Q: The target is 30S ribosomal protein S30 from unclassified Gammaproteobacteria, possibly a single domain of it.

Target sequence: MLIAIQSRGFSLTPALRAYVQNRLGFTLTRGADRVRRIDVRLSDVNGPRGGDDKRCLIVVKLQGLANVVIEDTQSDLYTAIDRAAARAGRTLKRRLTLLTTVRRSNSVPHVDQGAAGL

Starting nanobody, numbered sequentially along the chain: EVQLQASGGGLVQAGGSLRLSCAASRSLSSLLFVGWYRQAPGKQRELVASISFHGITDYPDSVKGRFAISRDNAENTVYLQMNSLKPEDTAVYYCNTFDFSGQNFWGQGTQVTVSS

Folding the sequences together gives this model.
Amino acid sequence: MLIAIQSRGFSLTPALRAYVQNRLGFTLTRGADRVRRIDVRLSDVNGPRGGDDKRCLIVVKLQGLANVVIEDTQSDLYTAIDRAAARAGRTLKRRLTLLTTVRRSNSVPHVDQGAAGL
Amino acid sequence: EVQLQASGGGLVQAGGSLRLSCAASRSLSSLLFVGWYRQAPGKQRELVASISFHGITDYPDSVKGRFAISRDNAENTVYLQMNSLKPEDTAVYYCNTFDFSGQNFWGQGTQVTVSS
């Protein structure tokens, strides 16, 4: 699984790289056969003005499915990474669960034209 | 600069449990995350559990639901509870950390052997 990390407005430190790789390496392994790559962009939106100005954008590029795109902005970059990663993992799990449910529900009225499907 | 001491390994039958400990020489609040890795003979080292400075835990599917990572800040110790052990869990287990400067530190390994 390929994780590409970019930063804008500051240097990508070894600690930030290690943290992103650690958090995403686990979070997205469930769909590894469907995940083509993960793009992560870290930015400082407001600079020295403070507030919620640290942004984490995660794009999970999937084979045969729409991308998962998550953006989270916090006052702390590590918190933005944590929240974005958790949301990406939940969204991916939900999409993969729906695919599994559709495949397993062939005996349920899955073409569910009122169980009239043929 | 950070010393990690892993302990708690041993021999256990399949289906059994072990608890590993990783004692850190520095406050856990100064560490970015602590991870547990394992390496079986002839295999690559693989990450099996992680706990971040925020307390967020992560696991690969191969151990999810069987392994639980936790920490005790008062004792500067991270634990790995391993339940429902299988022969394929046999490996040397290592703890690892990064500090907030991004420096990487490894502990000595502890052997876990699961007999069938």

A: The structures and binding effects are all computed estimates, with no experimental test behind them.

Q: What happens to affinity when L32N and S50Y are introduced into the binder?

A: Predicted affinity falls sharply, and the model finds no reliable pose. In CDR1, L32 packs against target A15, Y19 and Y78, while S50 in CDR2 hydrogen-bonds to target N22 and touches F26. Asparagine may be too polar for the first site, or tyrosine too bulky for the second.

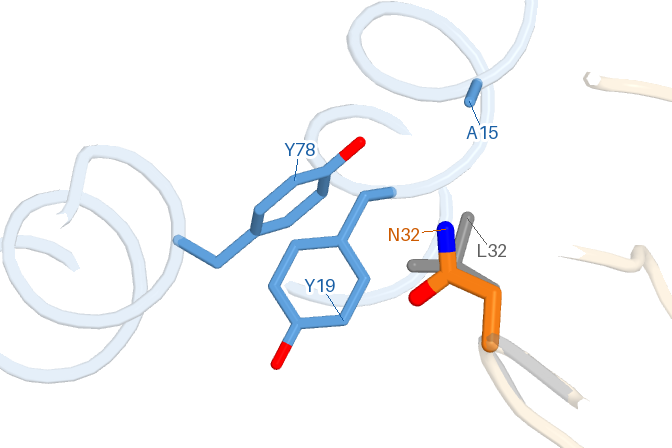
L32N overlaid on the earlier pose near target A15, Y19 and Y78, with the old side chain gray, the new one orange and target residues blue. Throughout, dashed lines are the polar contacts of just the one model drawn; only those that persist from model to model count as bonds in the text.

Q: Does the F33Q variant bind less well than the working design, which is still the starting nanobody?

A: Yes, far less well in the prediction, with no dependable pose. The CDR1 ring of F33 lies against target A18, Y19 and N22, and a flexible, polar glutamine probably cannot replace that broad surface.

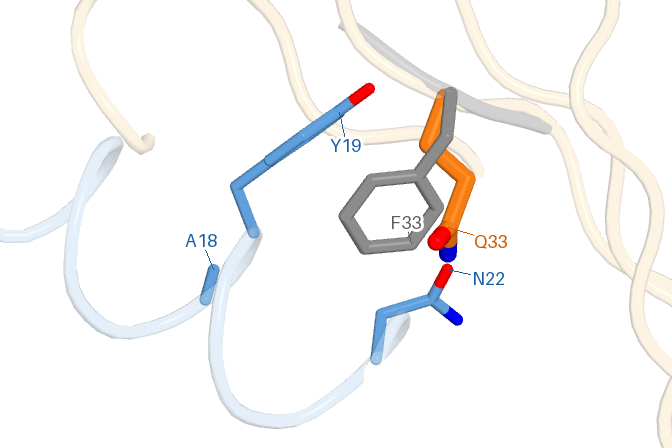
F33Q overlaid on the earlier pose, with target A18, Y19 and N22.

Q: Does F33L weaken or strengthen the binder's grip?

A: It is predicted to weaken it. Leucine keeps target Y19 and N22 but no longer reaches A18, and binder F53 loses contact with Y19. Being hydrophobic seems insufficient here without the ring's size and shape.

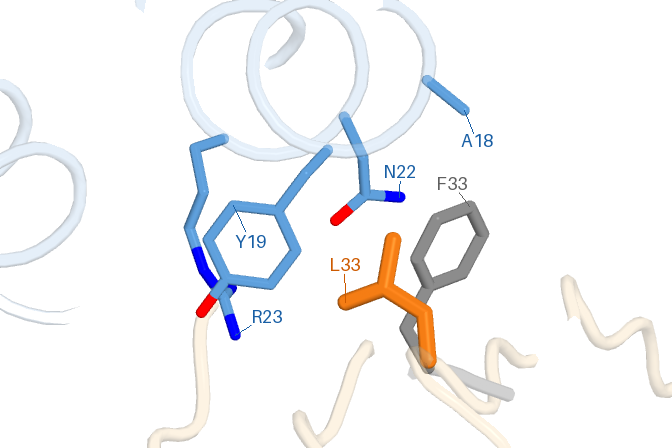
F33L with target A18, Y19, N22 and R23.

Q: What is the expected outcome of D58N with F98G?

A: Probably much poorer binding, and the pose is uncertain. D58 in CDR2 forms a salt bridge with target R23 and rests on F26, while F98 in CDR3 covers target A18. This candidate removes both the charge and the ring, so either loss could be responsible.

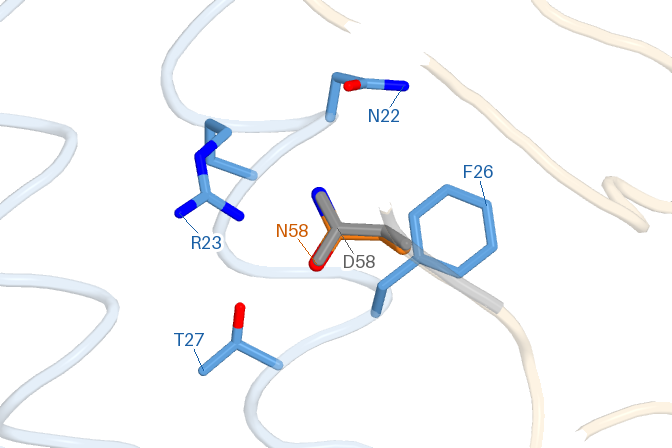
D58N overlaid on the earlier pose, with target N22, R23, F26 and T27.

Q: How does affinity respond to S50N with D58V?

A: Computed affinity falls. N50 hydrogen-bonds to target N22 and R23, and both new residues touch F26, but V58 cannot form the salt bridge. Binder H54 and the I56 backbone gain hydrogen bonds to target T79 and R23, respectively. These neutral bonds may not make up for the lost charge pair.

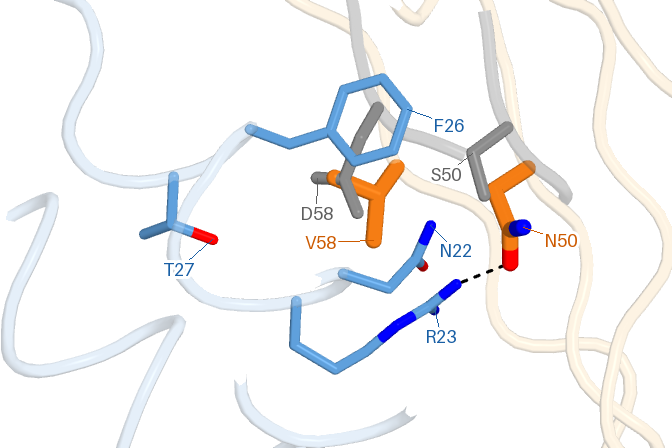
S50N and D58V with target N22, R23, F26 and T27.

Q: Does the S52Y variant bind less well than the working design?

A: No, it is predicted to bind better, and it becomes the working design. Serine at this CDR2 position touches only target Y19. Tyrosine spans Y19, N22 and R23 and hydrogen-bonds to N22, apparently filling unused space along the helix. Binder H54 also trades its packing on target Y78 and T79 for a hydrogen bond to Y19.

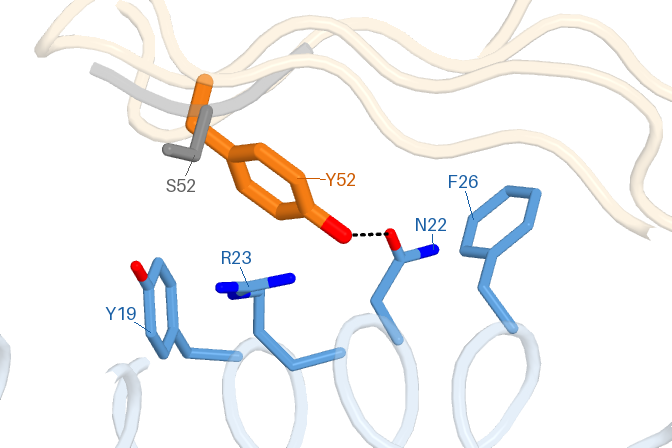
S52Y with target Y19, N22, R23 and F26.

Q: Do F33S and S50Y together loosen or tighten the grip?

A: They loosen the modelled grip considerably. S33 makes no stable contact where the ring met three target residues. Y50 touches target N22 but loses the hydrogen bond and the F26 contact. Binder Y52 also loses N22, suggesting that adjacent tyrosines compete for room.

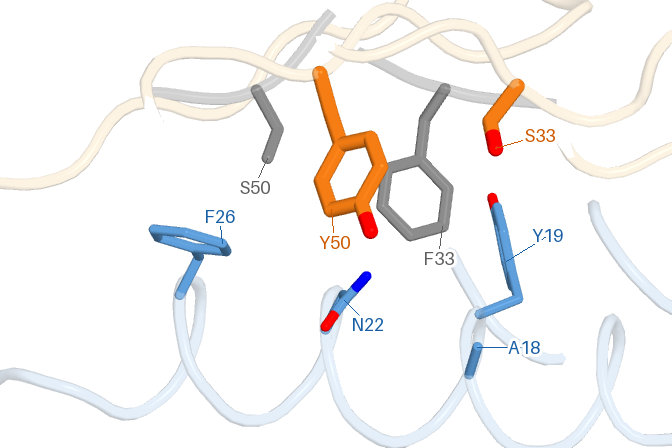
F33S and S50Y with target A18, Y19, N22 and F26.

Q: What should we expect from Y52S with F53H?

A: Probably much weaker binding, with no convincing pose. Y52S gives up the tyrosine's contacts, but the starting nanobody docks with serine there. That implicates F53H, also in CDR2, where polar histidine may be a poorer partner than phenylalanine for target Y78.

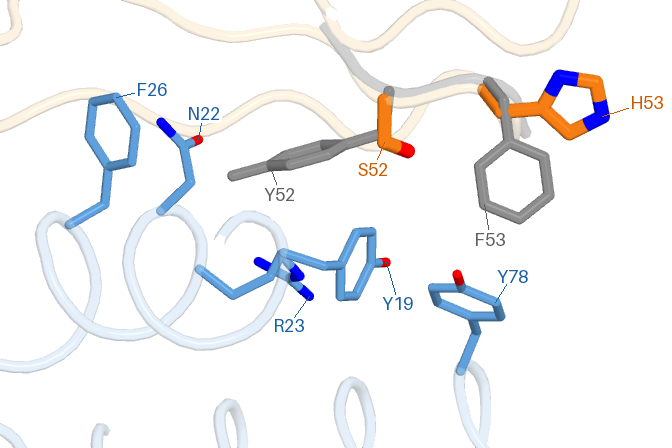
Y52S and F53H overlaid on the earlier pose, with target Y19, N22, R23, F26 and Y78.

Q: What do L32I and H54K do to affinity?

A: Predicted affinity rises, and both changes enter the working design. I32 keeps leucine's contacts with target A15, Y19 and Y78. In CDR2, K54 replaces histidine's hydrogen bonds to target Y19 and D82 with a salt bridge to D76. A long, positive side chain suits that acidic neighborhood, although its contribution is not isolated.

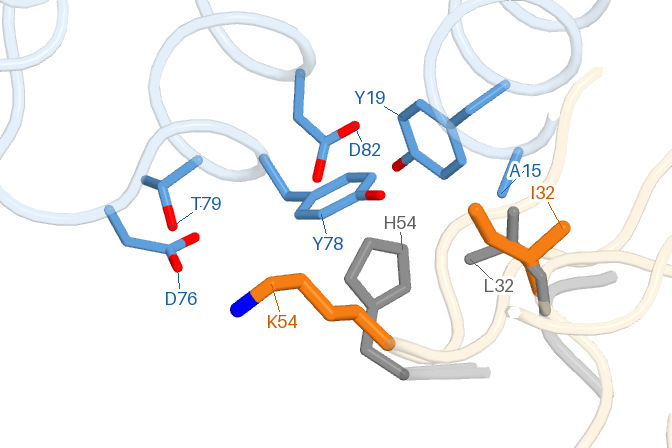
L32I and H54K with target A15, Y19, D76, Y78, T79 and D82.

Q: Does the candidate with K54V and F100M bind less well than the working design?

A: Yes, the prediction is far worse, and no trustworthy pose emerges. Valine cannot form the salt bridge to target D76. F100 in CDR3 only grazes target A15, making the lost charge the likelier cause, though methionine could also disturb the loop.

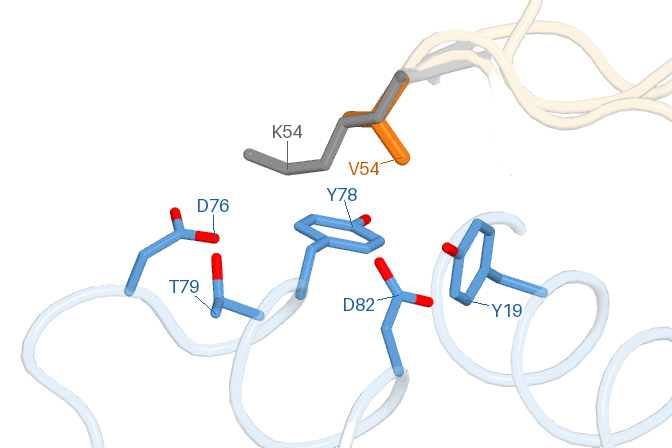
K54V overlaid on the earlier pose, with target Y19, D76, Y78, T79 and D82.

Q: Is the grip weaker or stronger with F98V and S101K?

A: It is predicted to be stronger, and both CDR3 changes are carried forward. V98 still packs on target A18, so a ring appears unnecessary there. K101 brushes target P14 and A15, where serine had no lasting contact, and framework residue L47 gains target G25. These small differences do not clearly explain the gain.

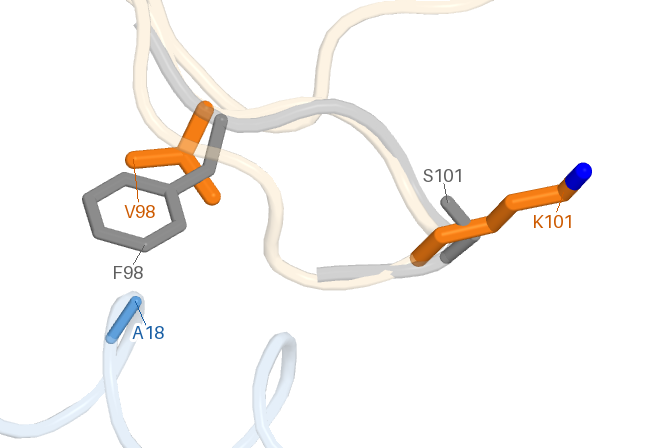
F98V and S101K with target A18.

Q: What is the likely outcome of I32M with G102N?

A: Probably greatly diminished binding, without a credible pose. Flexible methionine may fit target A15, Y19 and Y78 less well than branched isoleucine. G102 only skims target P14 and A15, but glycine may allow a CDR3 conformation that asparagine disfavors.

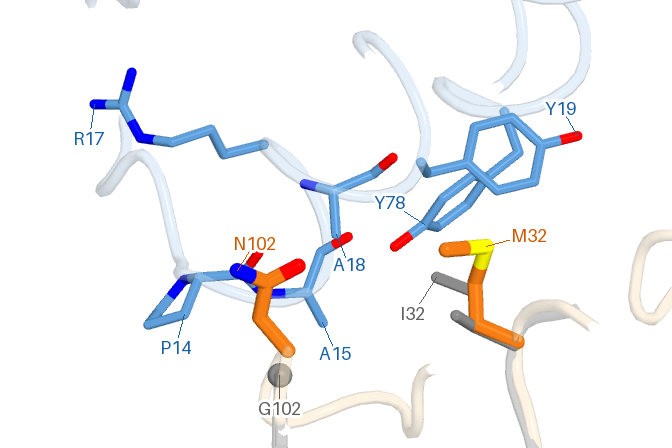
I32M and G102N overlaid on the earlier pose, with target P14, A15, R17, A18, Y19 and Y78.

Q: What happens to affinity with I56V and D58M?

A: Computed affinity drops steeply, and the docking is unreliable. Valine shortens the CDR2 side chain resting against target D82, while methionine removes the charge facing target R23. The result fits a need for that salt bridge, though position 58 never changes alone.

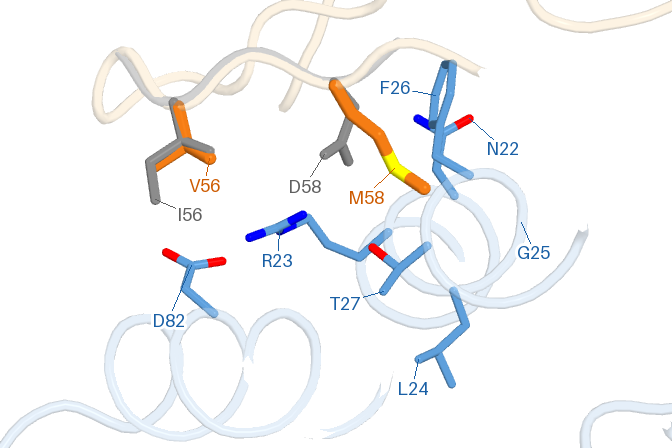
I56V and D58M overlaid on the earlier pose, with target N22, R23, L24, G25, F26, T27 and D82.

Q: Does the variant with F33G and K54F bind less well than the working design?

A: Yes, much less well according to the model, which cannot place it with confidence. Glycine removes the packing against target A18, Y19 and N22, and phenylalanine offers no charge to target D76. Either could account for the drop.

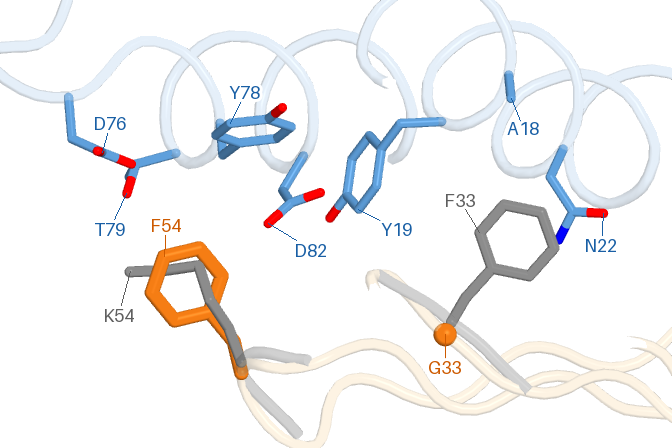
F33G and K54F overlaid on the earlier pose, with target A18, Y19, N22, D76, Y78, T79 and D82.

Q: Does S50G alone weaken or strengthen the grip?

A: It greatly weakens the predicted grip. Glycine loses the hydrogen bond to target N22 and retains only a glancing contact with F26. Binder F33 shifts from target A18 and Y19 to F26, and binder Y52 swaps its N22 side-chain bond for bonds to the target backbone. The small serine seems to keep its larger neighbors in position.

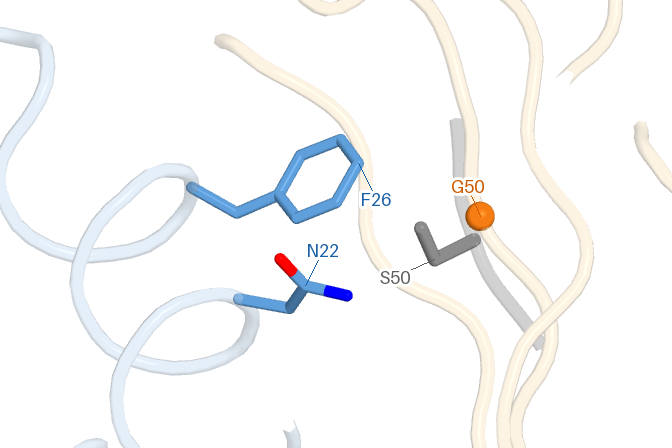
S50G with target N22 and F26.

Q: What is the expected outcome of I32V?

A: Probably about the same binding, so the working design keeps isoleucine. The shorter valine holds target A15 and Y19 but loses Y78, and binder F33 loses Y19. New contacts may compensate, including a salt bridge from binder K54 to target D82 and packing of binder F100 on target A15.

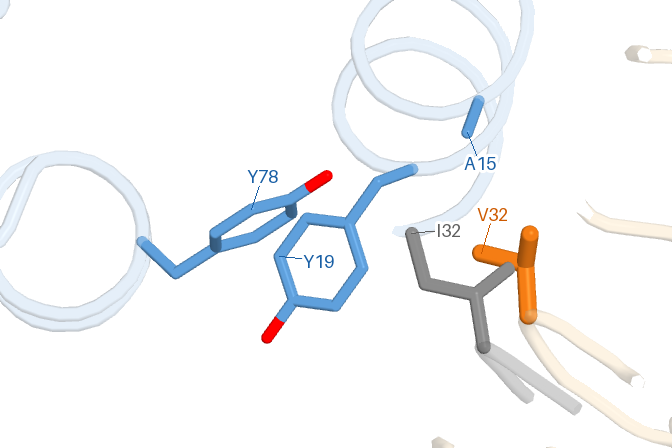
I32V with target A15, Y19 and Y78.

Q: How does affinity change with S50G and I56Y?

A: Predicted affinity falls a long way, and the pose is in doubt. Removing the serine that bonds to target N22 is already very costly alone, so this says little about tyrosine replacing isoleucine beside target D82.

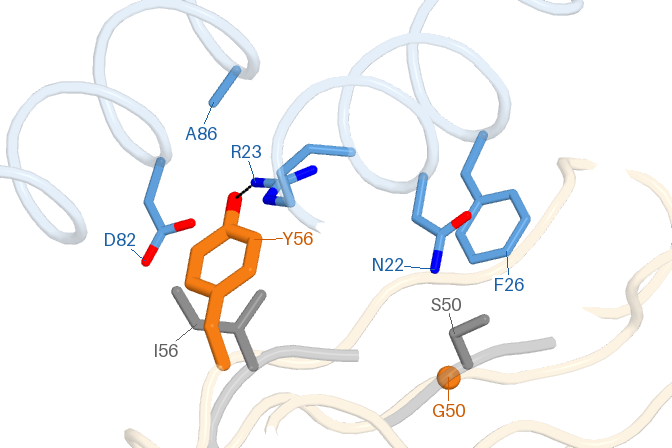
S50G and I56Y overlaid on the earlier pose, with target N22, R23, F26, D82 and A86.

Q: Does the candidate with F33I and G102S bind less well than the working design?

A: Yes, it is predicted to bind far less well. Yet I33 keeps target A18, Y19 and N22, and S102 packs on target P14 and hydrogen-bonds to the A15 backbone. Binder L47 loses target G25, but the contacts do not explain so large a drop.

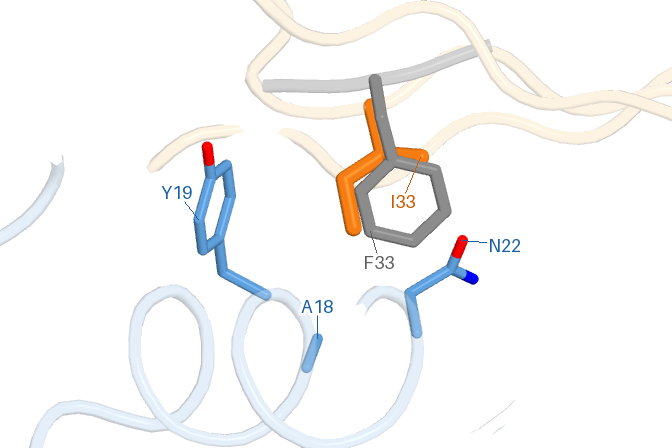
F33I with target A18, Y19 and N22.

Q: Which design comes out best overall?

A: The one carrying L32I, S52Y, H54K, F98V and S101K. It has a confidently modelled interface and is predicted to bind far better than the starting nanobody.

Final sequence: EVQLQASGGGLVQAGGSLRLSCAASRSLSSLIFVGWYRQAPGKQRELVASIYFKGITDYPDSVKGRFAISRDNAENTVYLQMNSLKPEDTAVYYCNTVDFKGQNFWGQGTQVTVSS

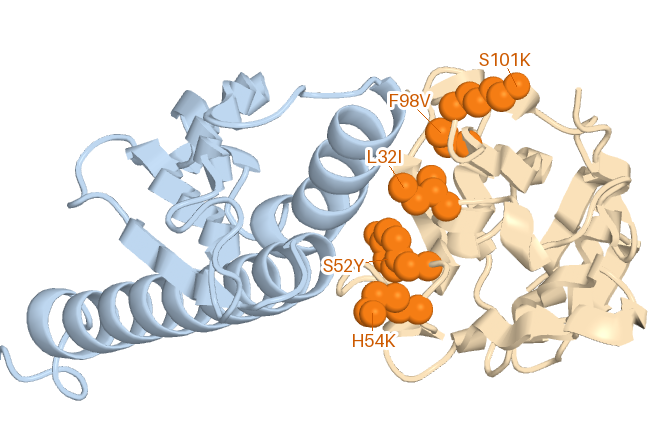
The final complex, with the target pale blue, the binder pale orange and side chains that differ from the start as orange spheres.

Q: What does this target want from a binder?

A: The predictions favor close packing along the target helix from A15 to F26. On the binder, that means a branched hydrophobic residue at 32, phenylalanine at 33 and 53, and serine at 50 beside tyrosine at 52, both hydrogen-bonding to target N22. Valine suffices at 98 against target A18. Binder L47 and P60 flank target F26, and I56 rests on target D82.

Complementary charges appear to support this core, with binder K54 facing target D76, D58 facing R23, and D61 facing R30, although D61 is never varied.

The predictions argue most directly against replacing the ring at 33, putting histidine at 53, or stripping position 50 to glycine. They also disfavor bulk at 50, loss of charge at 54 or 58, and replacing G102, but those warnings rest on paired changes and are less certain.